Designing a nanobody against a Tat pathway signal sequence domain protein

A tyrosine near the end of a helix, flanked by a valine and a second tyrosine, marks this site on the Tat pathway signal sequence domain protein from Negativicutes. It offers a binder both an aromatic ring and a backbone able to hydrogen bond. Every structure and every shift in binding described here comes from computation, and none has been checked by experiment.

Target sequence: MNRRDFLRNAICMGAGAVLAPLLLADRVEAAWQEPVPFGVPVRETNLSFGPLENRTRTDAIIVHHIGNTNADVSAATVHAWHKANGWSGIGYHFLIRKDGTVERGRPMDTVGAHCYGENSHTVGVNIVGNFEAAWPEKAQLDAAARLLCALSVYYGFAPQKNTIFGHRDFNATACPGCNLYGLLPALIEQAHTFYMAGG

Starting nanobody (VHH): QWQLVESGGGLVQAGGSLRLSCTASGFTLSGYNFGWYRQTAGNEREWVAFINTGGNTLYADSVKGRFTISRDNAKNTVYLQMNSLKPEDTAVYYCAARRVGYRSKVHWGQGTPVTVSS

Predicted starting complex, target first:
């Protein structure tokens, strides 16, 4: 029995009988463990996921775009797309809307589904847009720099060239789009400046 | 068996300083990320400062430049140096420790009250 089958079976068997007290306890504990102790506002999305695995070591962050549209799509929309592909839910951990709002995707300390071969040690950050054809908004870049800094401090590494990557650095893809990829060095430097200043 | 114990709180005049301590017993704090939080009556607990296992820090905007978080792993203790205190810093201050992990539990202290009088 692999871990996914165990978790799925445990959830199904216990949901009706024990779920209410556990859900209340989980909600209270989750609120006190706020996923943004780093001073970055995060819009919680309360998405439901299929089986997820713990990611117990994190040493890099991978930047993505949507790619197939420049529309301002939500984490909930991407979640629906990824579930339709047979995945547990949105594969990115965070998604940055056109106005710079940071939305919660997959729970932060879980294995993502965003970069083949790299999901077990990385956080995935999606900046919403098609950056082969368009440019990221200033609000998105500002939010990204703050988020990259906070994640880097949380996981214990500096934001720099060998810790912040584009998806195309690992896989055969245009993601995160030529325009965003070209801006990546400046984005990393801004995150590093925040890191050195304590946020 | 394990616990976090805050100390160093008290009454202080505006403009003054206090140093809070949070000492772990029953476990080694060096493997944990750490935060200071504060709470006023009728309000949710508010994050103040964060320090990772390697000593890198983040601060809430309201305390940046006035408060400093630090850790002394040999003493199993984390500190919050609070300078230029204001009446709005009056709160119960809590320390919390957590390992990185999806199901990692947050370990909370019981709190130490700080009152800043004008």
């Amino acid at each position: 029995m692999n871990r996914r089958d165990f978790l799925r079976n445990a959830i199904c068997m216990g949901a009706g009988a024990v779920l209410a007290p556990l859900l209340l306890a989980d909600r209270v504990e989750a609120a006190w463990q706020e996923p943004v102790p780093f001073g970055v506002p995060v819009r919680e999305t309360n998405l439901s996921f299929g089986p997820l695995e713990n990611r117990t070591r994190t040493d890099a962050i991978i930047v993505h775009h949507i790619g197939n549209t420049n529309a301002d799509v939500s984490a909930a929309t991407v979640h629906a797309w990824h579930k339709a592909n047979g995945w547990s839910g949105i594969g990115y951990h965070f998604l940055i809307r056109k106005d710079g709002t940071v939305e919660r995707g997959r729970p932060m300390d879980t294995v993502g589904a965003h970069c083949y071969g790299e999901n077990s040690h990385t956080v995935g950050v999606n900046i919403v847009g098609n950056f082969e054809a368009a440019w990221p908004e200033k609000a998105q870049l500002d939010a990204a720099a703050r988020l990259l800094c906070a994640l880097s401090v949380y996981y214990g590494f500096a934001p720099q060239k060998n810790t912040i990557f584009g998806h195309r650095d690992f896989n055969a893809t245009a993601c995160p789009g030529c325009n965003l990829y070209g801006l990546l060095p400046a984005l990393i430097e801004q995150a590093h400046t925040f890191y050195m200043a304590g946020g | 068996q394990w616990q976090l114990v805050e100390s160093g709180g008290g009454l202080v005049q505006a403009g003054g300083s206090l140093r809070l301590s949070c000492t772990a017993s029953g476990f080694t704090l060096s493997g944990y990320n750490f935060g200071w939080y504060r709470q006023t009556a009728g309000n949710e607990r508010e994050w103040v400062a964060f320090i990772n296992t390697g000593g890198n820090t983040l601060y809430a905007d309201s305390v940046k430049g006035r408060f400093t978080i630090s850790r002394d792993n040999a003493k199993n203790t984390v500190y919050l140096q609070m300078n230029s205190l204001k009446p709005e810093d009056t709160a119960v201050y809590y320390c919390a420790a957590r390992r990185v992990g999806y199901r990692s539990k947050v370990h909370w202290g019981q709190g130490t009250p700080v009152t800043v009088s004008s």

Residues are numbered sequentially along each chain, with no antibody numbering scheme. Each mutant is made from the working design, meaning the best so far, and is compared with it.

1. What does N33I/V100N/Y102N do? The binder's N33, in CDR1, hydrogen bonds to the backbone of target Y154. In CDR3, V100 lies against target Y154 and Y155, and Y102 against target N54, P107, D109 and T110. Predicted binding is far weaker, and the mutant has no reliable placement on the target. Losing a backbone bond along with nonpolar packing surface is a plausible cause, though the three edits cannot be judged separately.

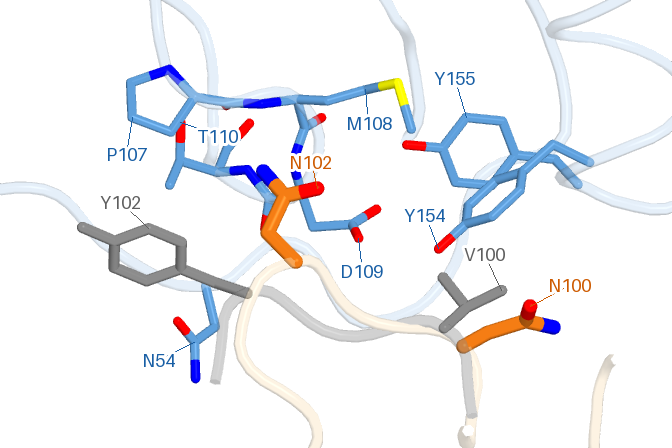
Y102N and V100N are laid onto the working design's pose near target N54, D109, Y154 and Y155, with old side chains gray, new ones orange and target residues blue. In every panel, a dashed line is a polar contact in that particular model; the text goes by what most predictions agree on, which may be fewer bonds.

2. How does L58W/R98K/G101H fare? L58, in CDR2, nestles against target F38, A150 and V153. In CDR3, R98 only grazes target Q33, D109 and Y154, while the backbone of G101 hydrogen bonds to target D109. The result is much weaker predicted binding, with no dependable model of the complex. Tryptophan may be too large for the leucine's space, or histidine may disturb a loop shape that glycine allows.

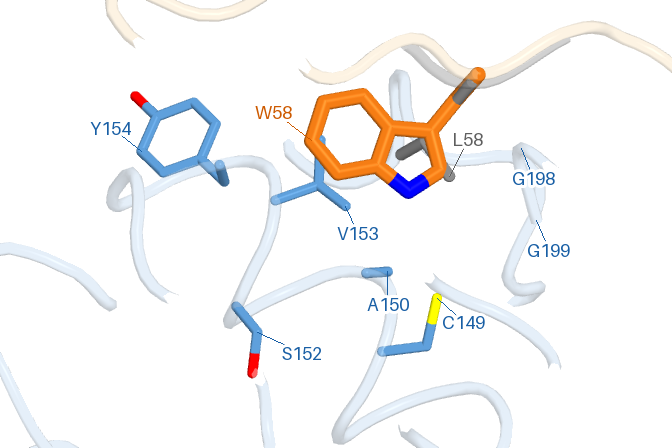
L58W is superimposed on the working design's pose beside target A150, V153 and Y154.

3. What follows from N56Q/V100P? N56, in CDR2, rests on target Y195 and hydrogen bonds to it, and V100 covers the target's Y154 and Y155. Binding is predicted to be weaker, so the starting design stays. Q56 keeps both kinds of contact with Y195, but the binder shifts and P100 only brushes target D109 and Y154. The lost tyrosine packing is the likelier cause, perhaps because rigid proline sits poorly in this version of CDR3.

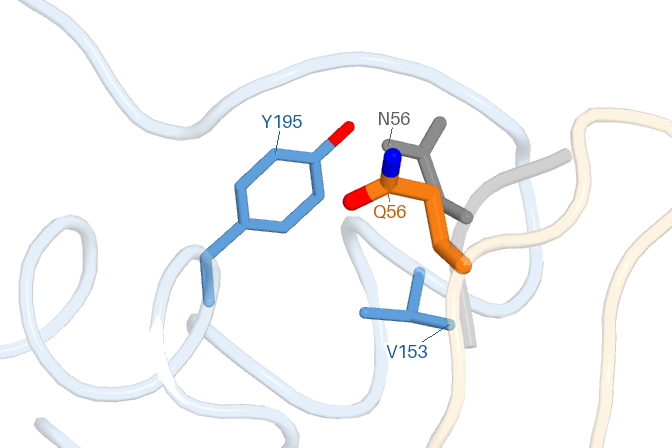
N56Q is shown with target V153 and Y195.

4. What is the effect of N33L/N56W/L58N? N33 bonds to the backbone of target Y154, N56 engages target Y195, and L58 occupies the target's nonpolar patch of F38, A150 and V153. This mutant's predicted binding is far weaker, and its position on the target is uncertain. Leucine cannot supply the hydrogen bond at 33, and asparagine at 58 brings a polar group to a greasy surface. Either could explain the result, as could the added bulk at 56.

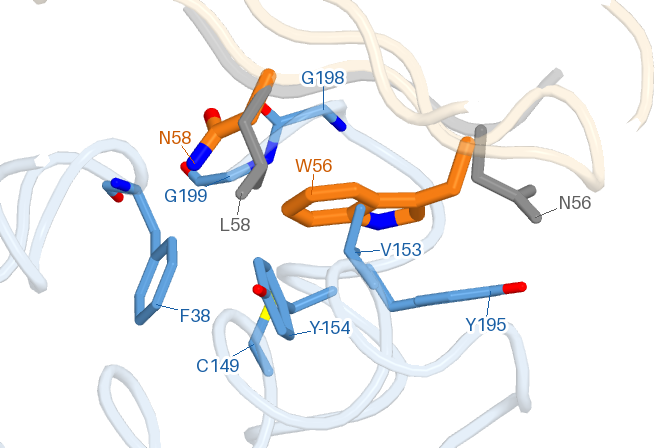
L58N and N56W are overlaid on the working design's pose near target F38, V153 and Y195.

5. Does Y59S/G101Y/R103F help or hurt? Y59, in CDR2, makes glancing contact with target G198, the G101 backbone bonds to target D109, and R103, in CDR3, has no consistent partner. Predicted binding comes out much weaker, and no convincing complex forms. Because the other two residues touch so little, the large ring at 101 is a reasonable suspect, although Y59 may also support the nanobody's own fold.

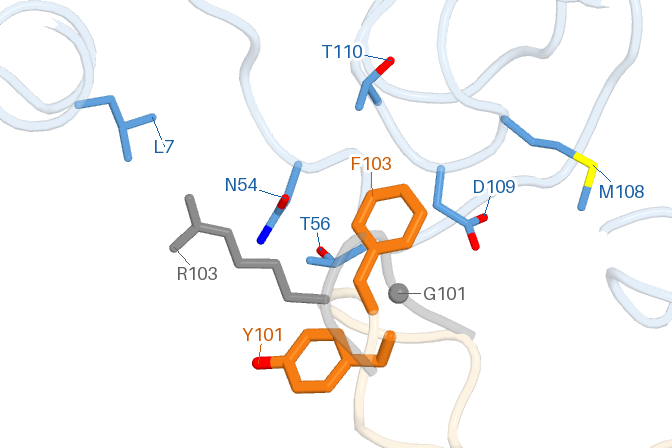
R103F and G101Y are placed on the working design's pose beside target N54, T56, D109 and T110.

6. What happens with N33T alone? The asparagine being replaced hydrogen bonds to the backbone of target Y154. Even this modest edit makes predicted binding far weaker and leaves the binding orientation unresolved. Threonine is polar too, but it is shorter and branches close to the main chain. Together with the isoleucine and leucine mutants, this suggests that the position needs the reach and geometry of asparagine's amide.

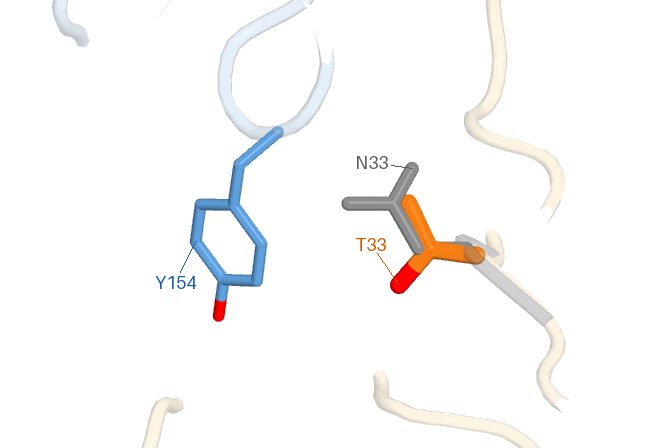
N33T is laid onto the working design's pose next to target Y154.

7. How does the interface respond to F50R? The ring of F50, in CDR2, presses on the target's helical residues V153 and Y154. Far weaker binding is predicted, with no trustworthy pose. Arginine probably removes a flat hydrophobic contact while placing a charge where it is costly to bury.

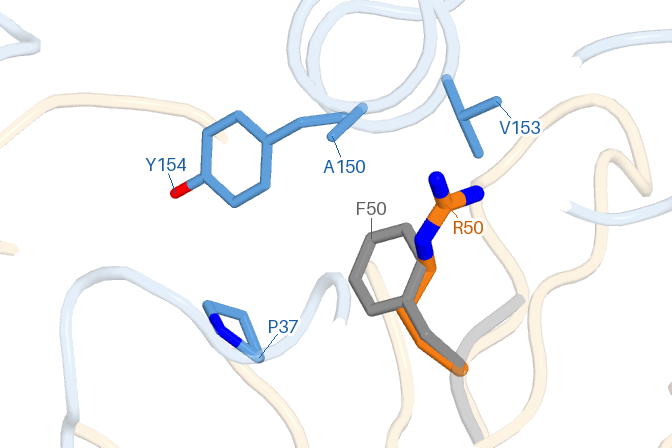
F50R is superimposed on the working design's pose among target P37, A150, V153 and Y154.

8. What comes of N52R/L58V/G101R? N52, in CDR2, hydrogen bonds to the backbone of target V153, L58 contacts target F38, A150 and V153, and the G101 backbone bonds to target D109. Predicted binding is much weaker, and the mutant cannot be placed with confidence. Arginine may be too long for either close approach, and valine may fall short of the surface that leucine reaches. An acidic residue nearby, here D109, is no guarantee that a positive charge will help.

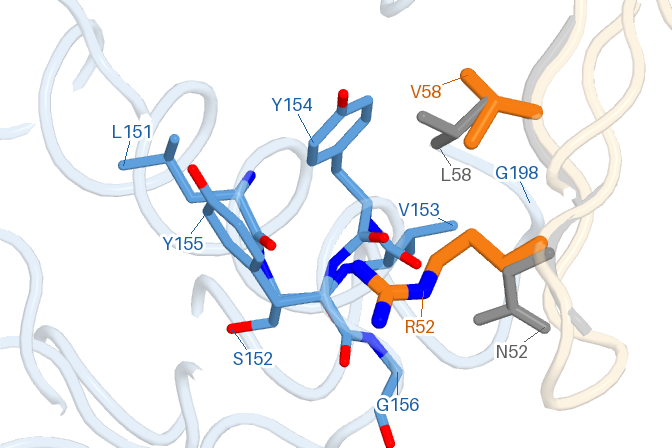
L58V and N52R are overlaid on the working design's pose near target V153, Y154, G156 and G198.

9. What about N52Y by itself? The edit replaces the asparagine that bonds to the backbone of target V153. The prediction is far weaker binding, without a settled pose. As with arginine at this position, the likely problem is size: a small amide can approach the target's main chain where a large side chain would push the proteins apart.

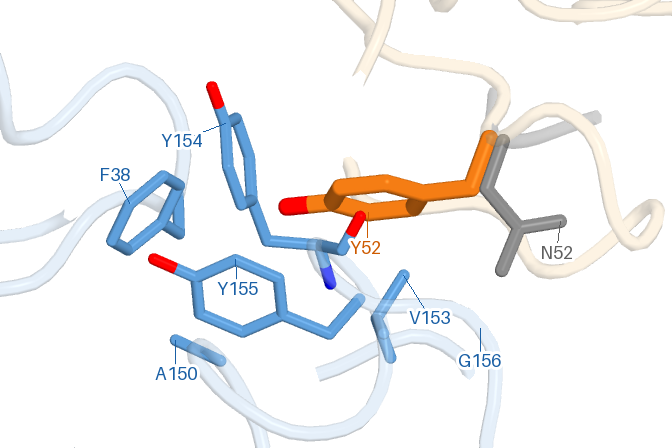
N52Y is placed on the working design's pose beside target V153, Y154, Y155 and G156.

10. Where does G101N/Y102Q/R103V lead? G101 bonds through its backbone to target D109, Y102 lies across target N54, P107, D109 and T110, and R103 has no lasting contact. Predicted binding is stronger, and this mutant becomes the working design. In a shifted pose, N101 fits against target T56, R57 and Y155 and hydrogen bonds to target T58. V103 meets target D109, while Q102 only skims the surface and binder N56 loses its packing on target Y195. The small amide at 101 seems well suited to this polar target loop, but the gain belongs to the three edits together.

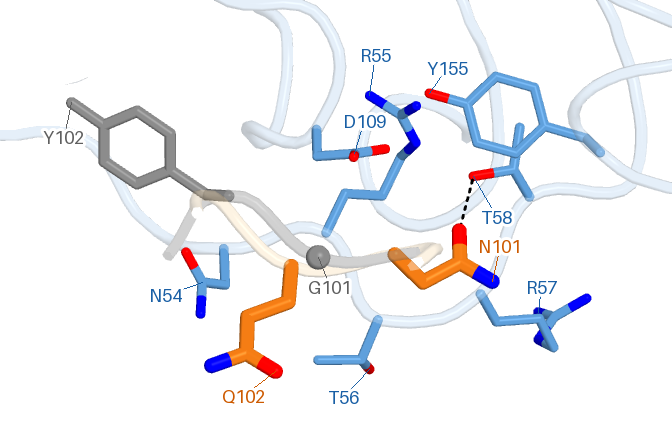
Y102Q and G101N are shown with target N54, T56, R57, T58, D109 and Y155.

11. What does N56Q/V103R change? N56 now lightly touches target V153 and Y195, and V103, which returns to its original arginine, rests on target D109. Binding is predicted to be stronger, and both edits are carried forward. Q56 packs against V153 and Y195, while R103 lies along target W32 and T110. Longer side chains may bridge gaps in the shifted pose, though neither edit is tested alone.

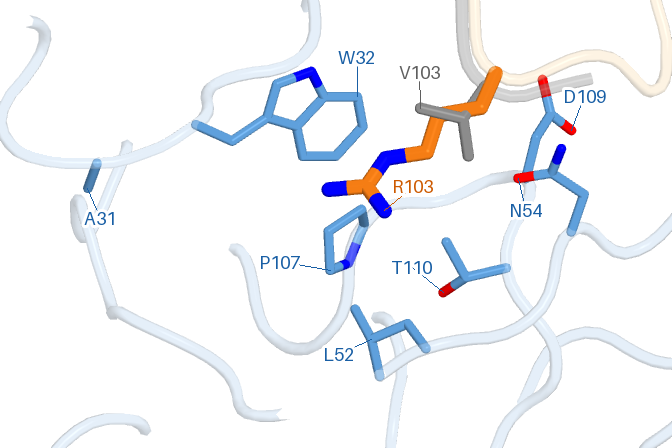
V103R is shown near target W32, N54, D109 and T110.

12. How does F50W compare? In the working design, F50 sits among target F38, V153 and Y154. Predicted binding becomes far weaker, no reliable pose emerges, and phenylalanine stays. Tryptophan is also aromatic, so its larger ring probably overfills the space. With the arginine result, this points to a need for both nonpolar character and a close fit.

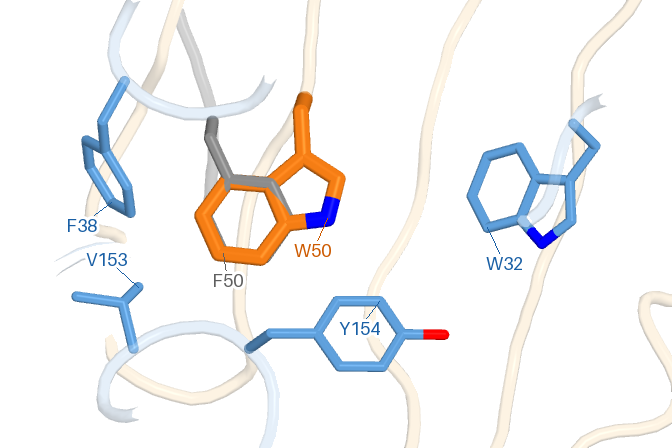
F50W is shown with target W32, F38, V153 and Y154.

13. What does V100P do on its own? At this stage V100 leans on target Y155. The edit gives stronger predicted binding and joins the working design. P100 contacts both Y154 and Y155, the backbone of binder N101 gains a hydrogen bond to target D109, and binder R103 trades target W32 for P107. Proline may hold the remodelled loop in a useful shape. The same edit accompanies weaker predicted binding in mutant 3, which also has Q56 but retains G101 and Y102, so its value appears to depend on those neighbours.

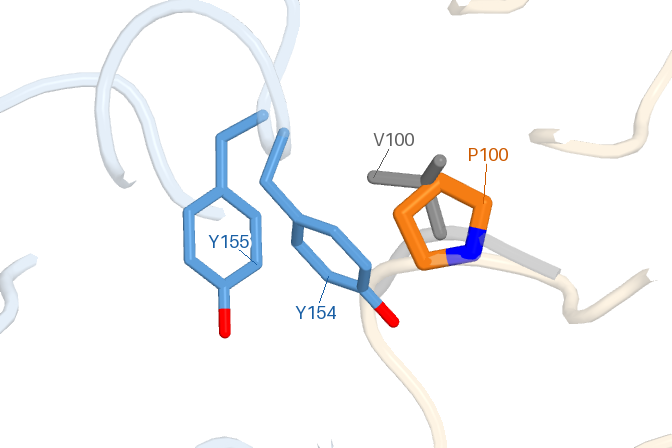
V100P is shown beside target Y154 and Y155.

14. What results from R98I/S104N/K105D, all in CDR3? R98 now hydrogen bonds to the backbone of target Q33 and touches target P35. S104 has no regular partner, and K105 forms a salt bridge with target E29. Predicted binding is stronger, and all three edits are kept. The binder shifts, bringing I98 against target V36 and Y154. N104 rests on target Q33 and bonds to the backbones of A31 and Q33, while D105 makes no persistent contact. The binder's framework Y37 also joins in, packing on target V36 and P37 and bonding to the P37 backbone. These gains seem to outweigh the losses, which include the K105 salt bridge and another between binder R103 and target E34.

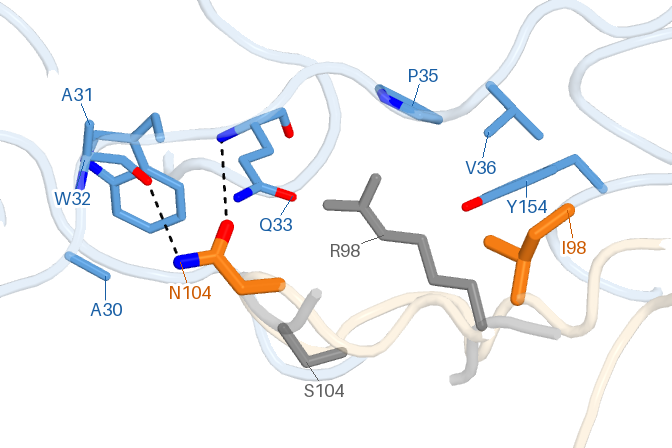
R98I and S104N are shown with target A31, Q33, P35, V36 and Y154.

15. How does I98K/N101G/N104S turn out? I98 contacts target V36 and Y154. N101 lies against target T56, R57 and Y155 and bonds to target N54, T58 and D109, while N104 holds the target backbone at A31 and Q33. Much weaker binding is predicted, so the working design is unchanged. In a shifted pose, K98 forms a salt bridge with D109, packs on target W32 and Y154, and hydrogen bonds to Y154. However, G101 keeps only the backbone bond to D109, S104 has no stable contact, and binder Y37 loses its V36 packing and P37 bond. The lysine's new contacts apparently cannot make up for what is lost around them.

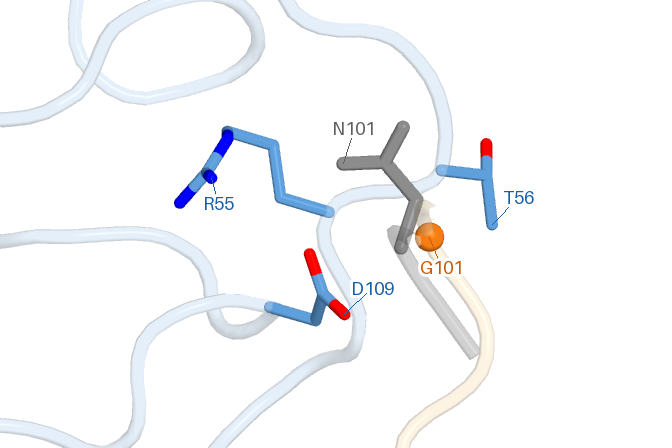
N101G is shown near target R55, T56 and D109, with the previous binder laid onto the mutant's pose.

The best design overall is mutant 14, whose predicted binding is far stronger than that of the start and whose interface is modelled with confidence. It carries N56Q/R98I/V100P/G101N/Y102Q/S104N/K105D.

Final sequence: QWQLVESGGGLVQAGGSLRLSCTASGFTLSGYNFGWYRQTAGNEREWVAFINTGGQTLYADSVKGRFTISRDNAKNTVYLQMNSLKPEDTAVYYCAAIRPNQRNDVHWGQGTPVTVSS

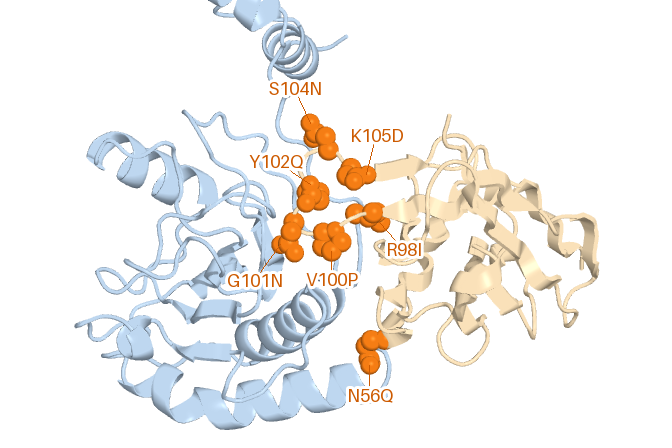
The whole final complex is shown with the target pale blue, the binder pale orange and the side chains that differ from the start as orange spheres.

The predictions favor a binder that fits closely around target V153 and Y154. Asparagines at binder positions 33 and 52 bond to the backbone there, and phenylalanine at 50 covers the side chains along with target F38. Single edits support each of these choices. Leucine at 58 appears to suit the adjoining nonpolar surface, although it is only ever changed in combination. Glutamine at 56 reaches target Y195, and framework Y37 and W47 cover the target loop from V36 to G39.

In CDR3, the predictions favor a hydrophobic isoleucine at 98, proline at 100 when N101 and Q102 follow it, and asparagines at 101 and 104 that hydrogen bond to the target's loops. Arginine at 103 reaches target E29 and W32 in the final model. Apart from the proline, these preferences rest on edits made in groups.

The predictions argue against replacing the amide at 33, putting charge or extra bulk at 50, and enlarging 52. Less directly, they disfavor large side chains at 101 and giving up the asparagines at 101 and 104. On this target, snug nonpolar packing and hydrogen bonds to exposed backbone appear to count for more in predicted binding than an added salt bridge.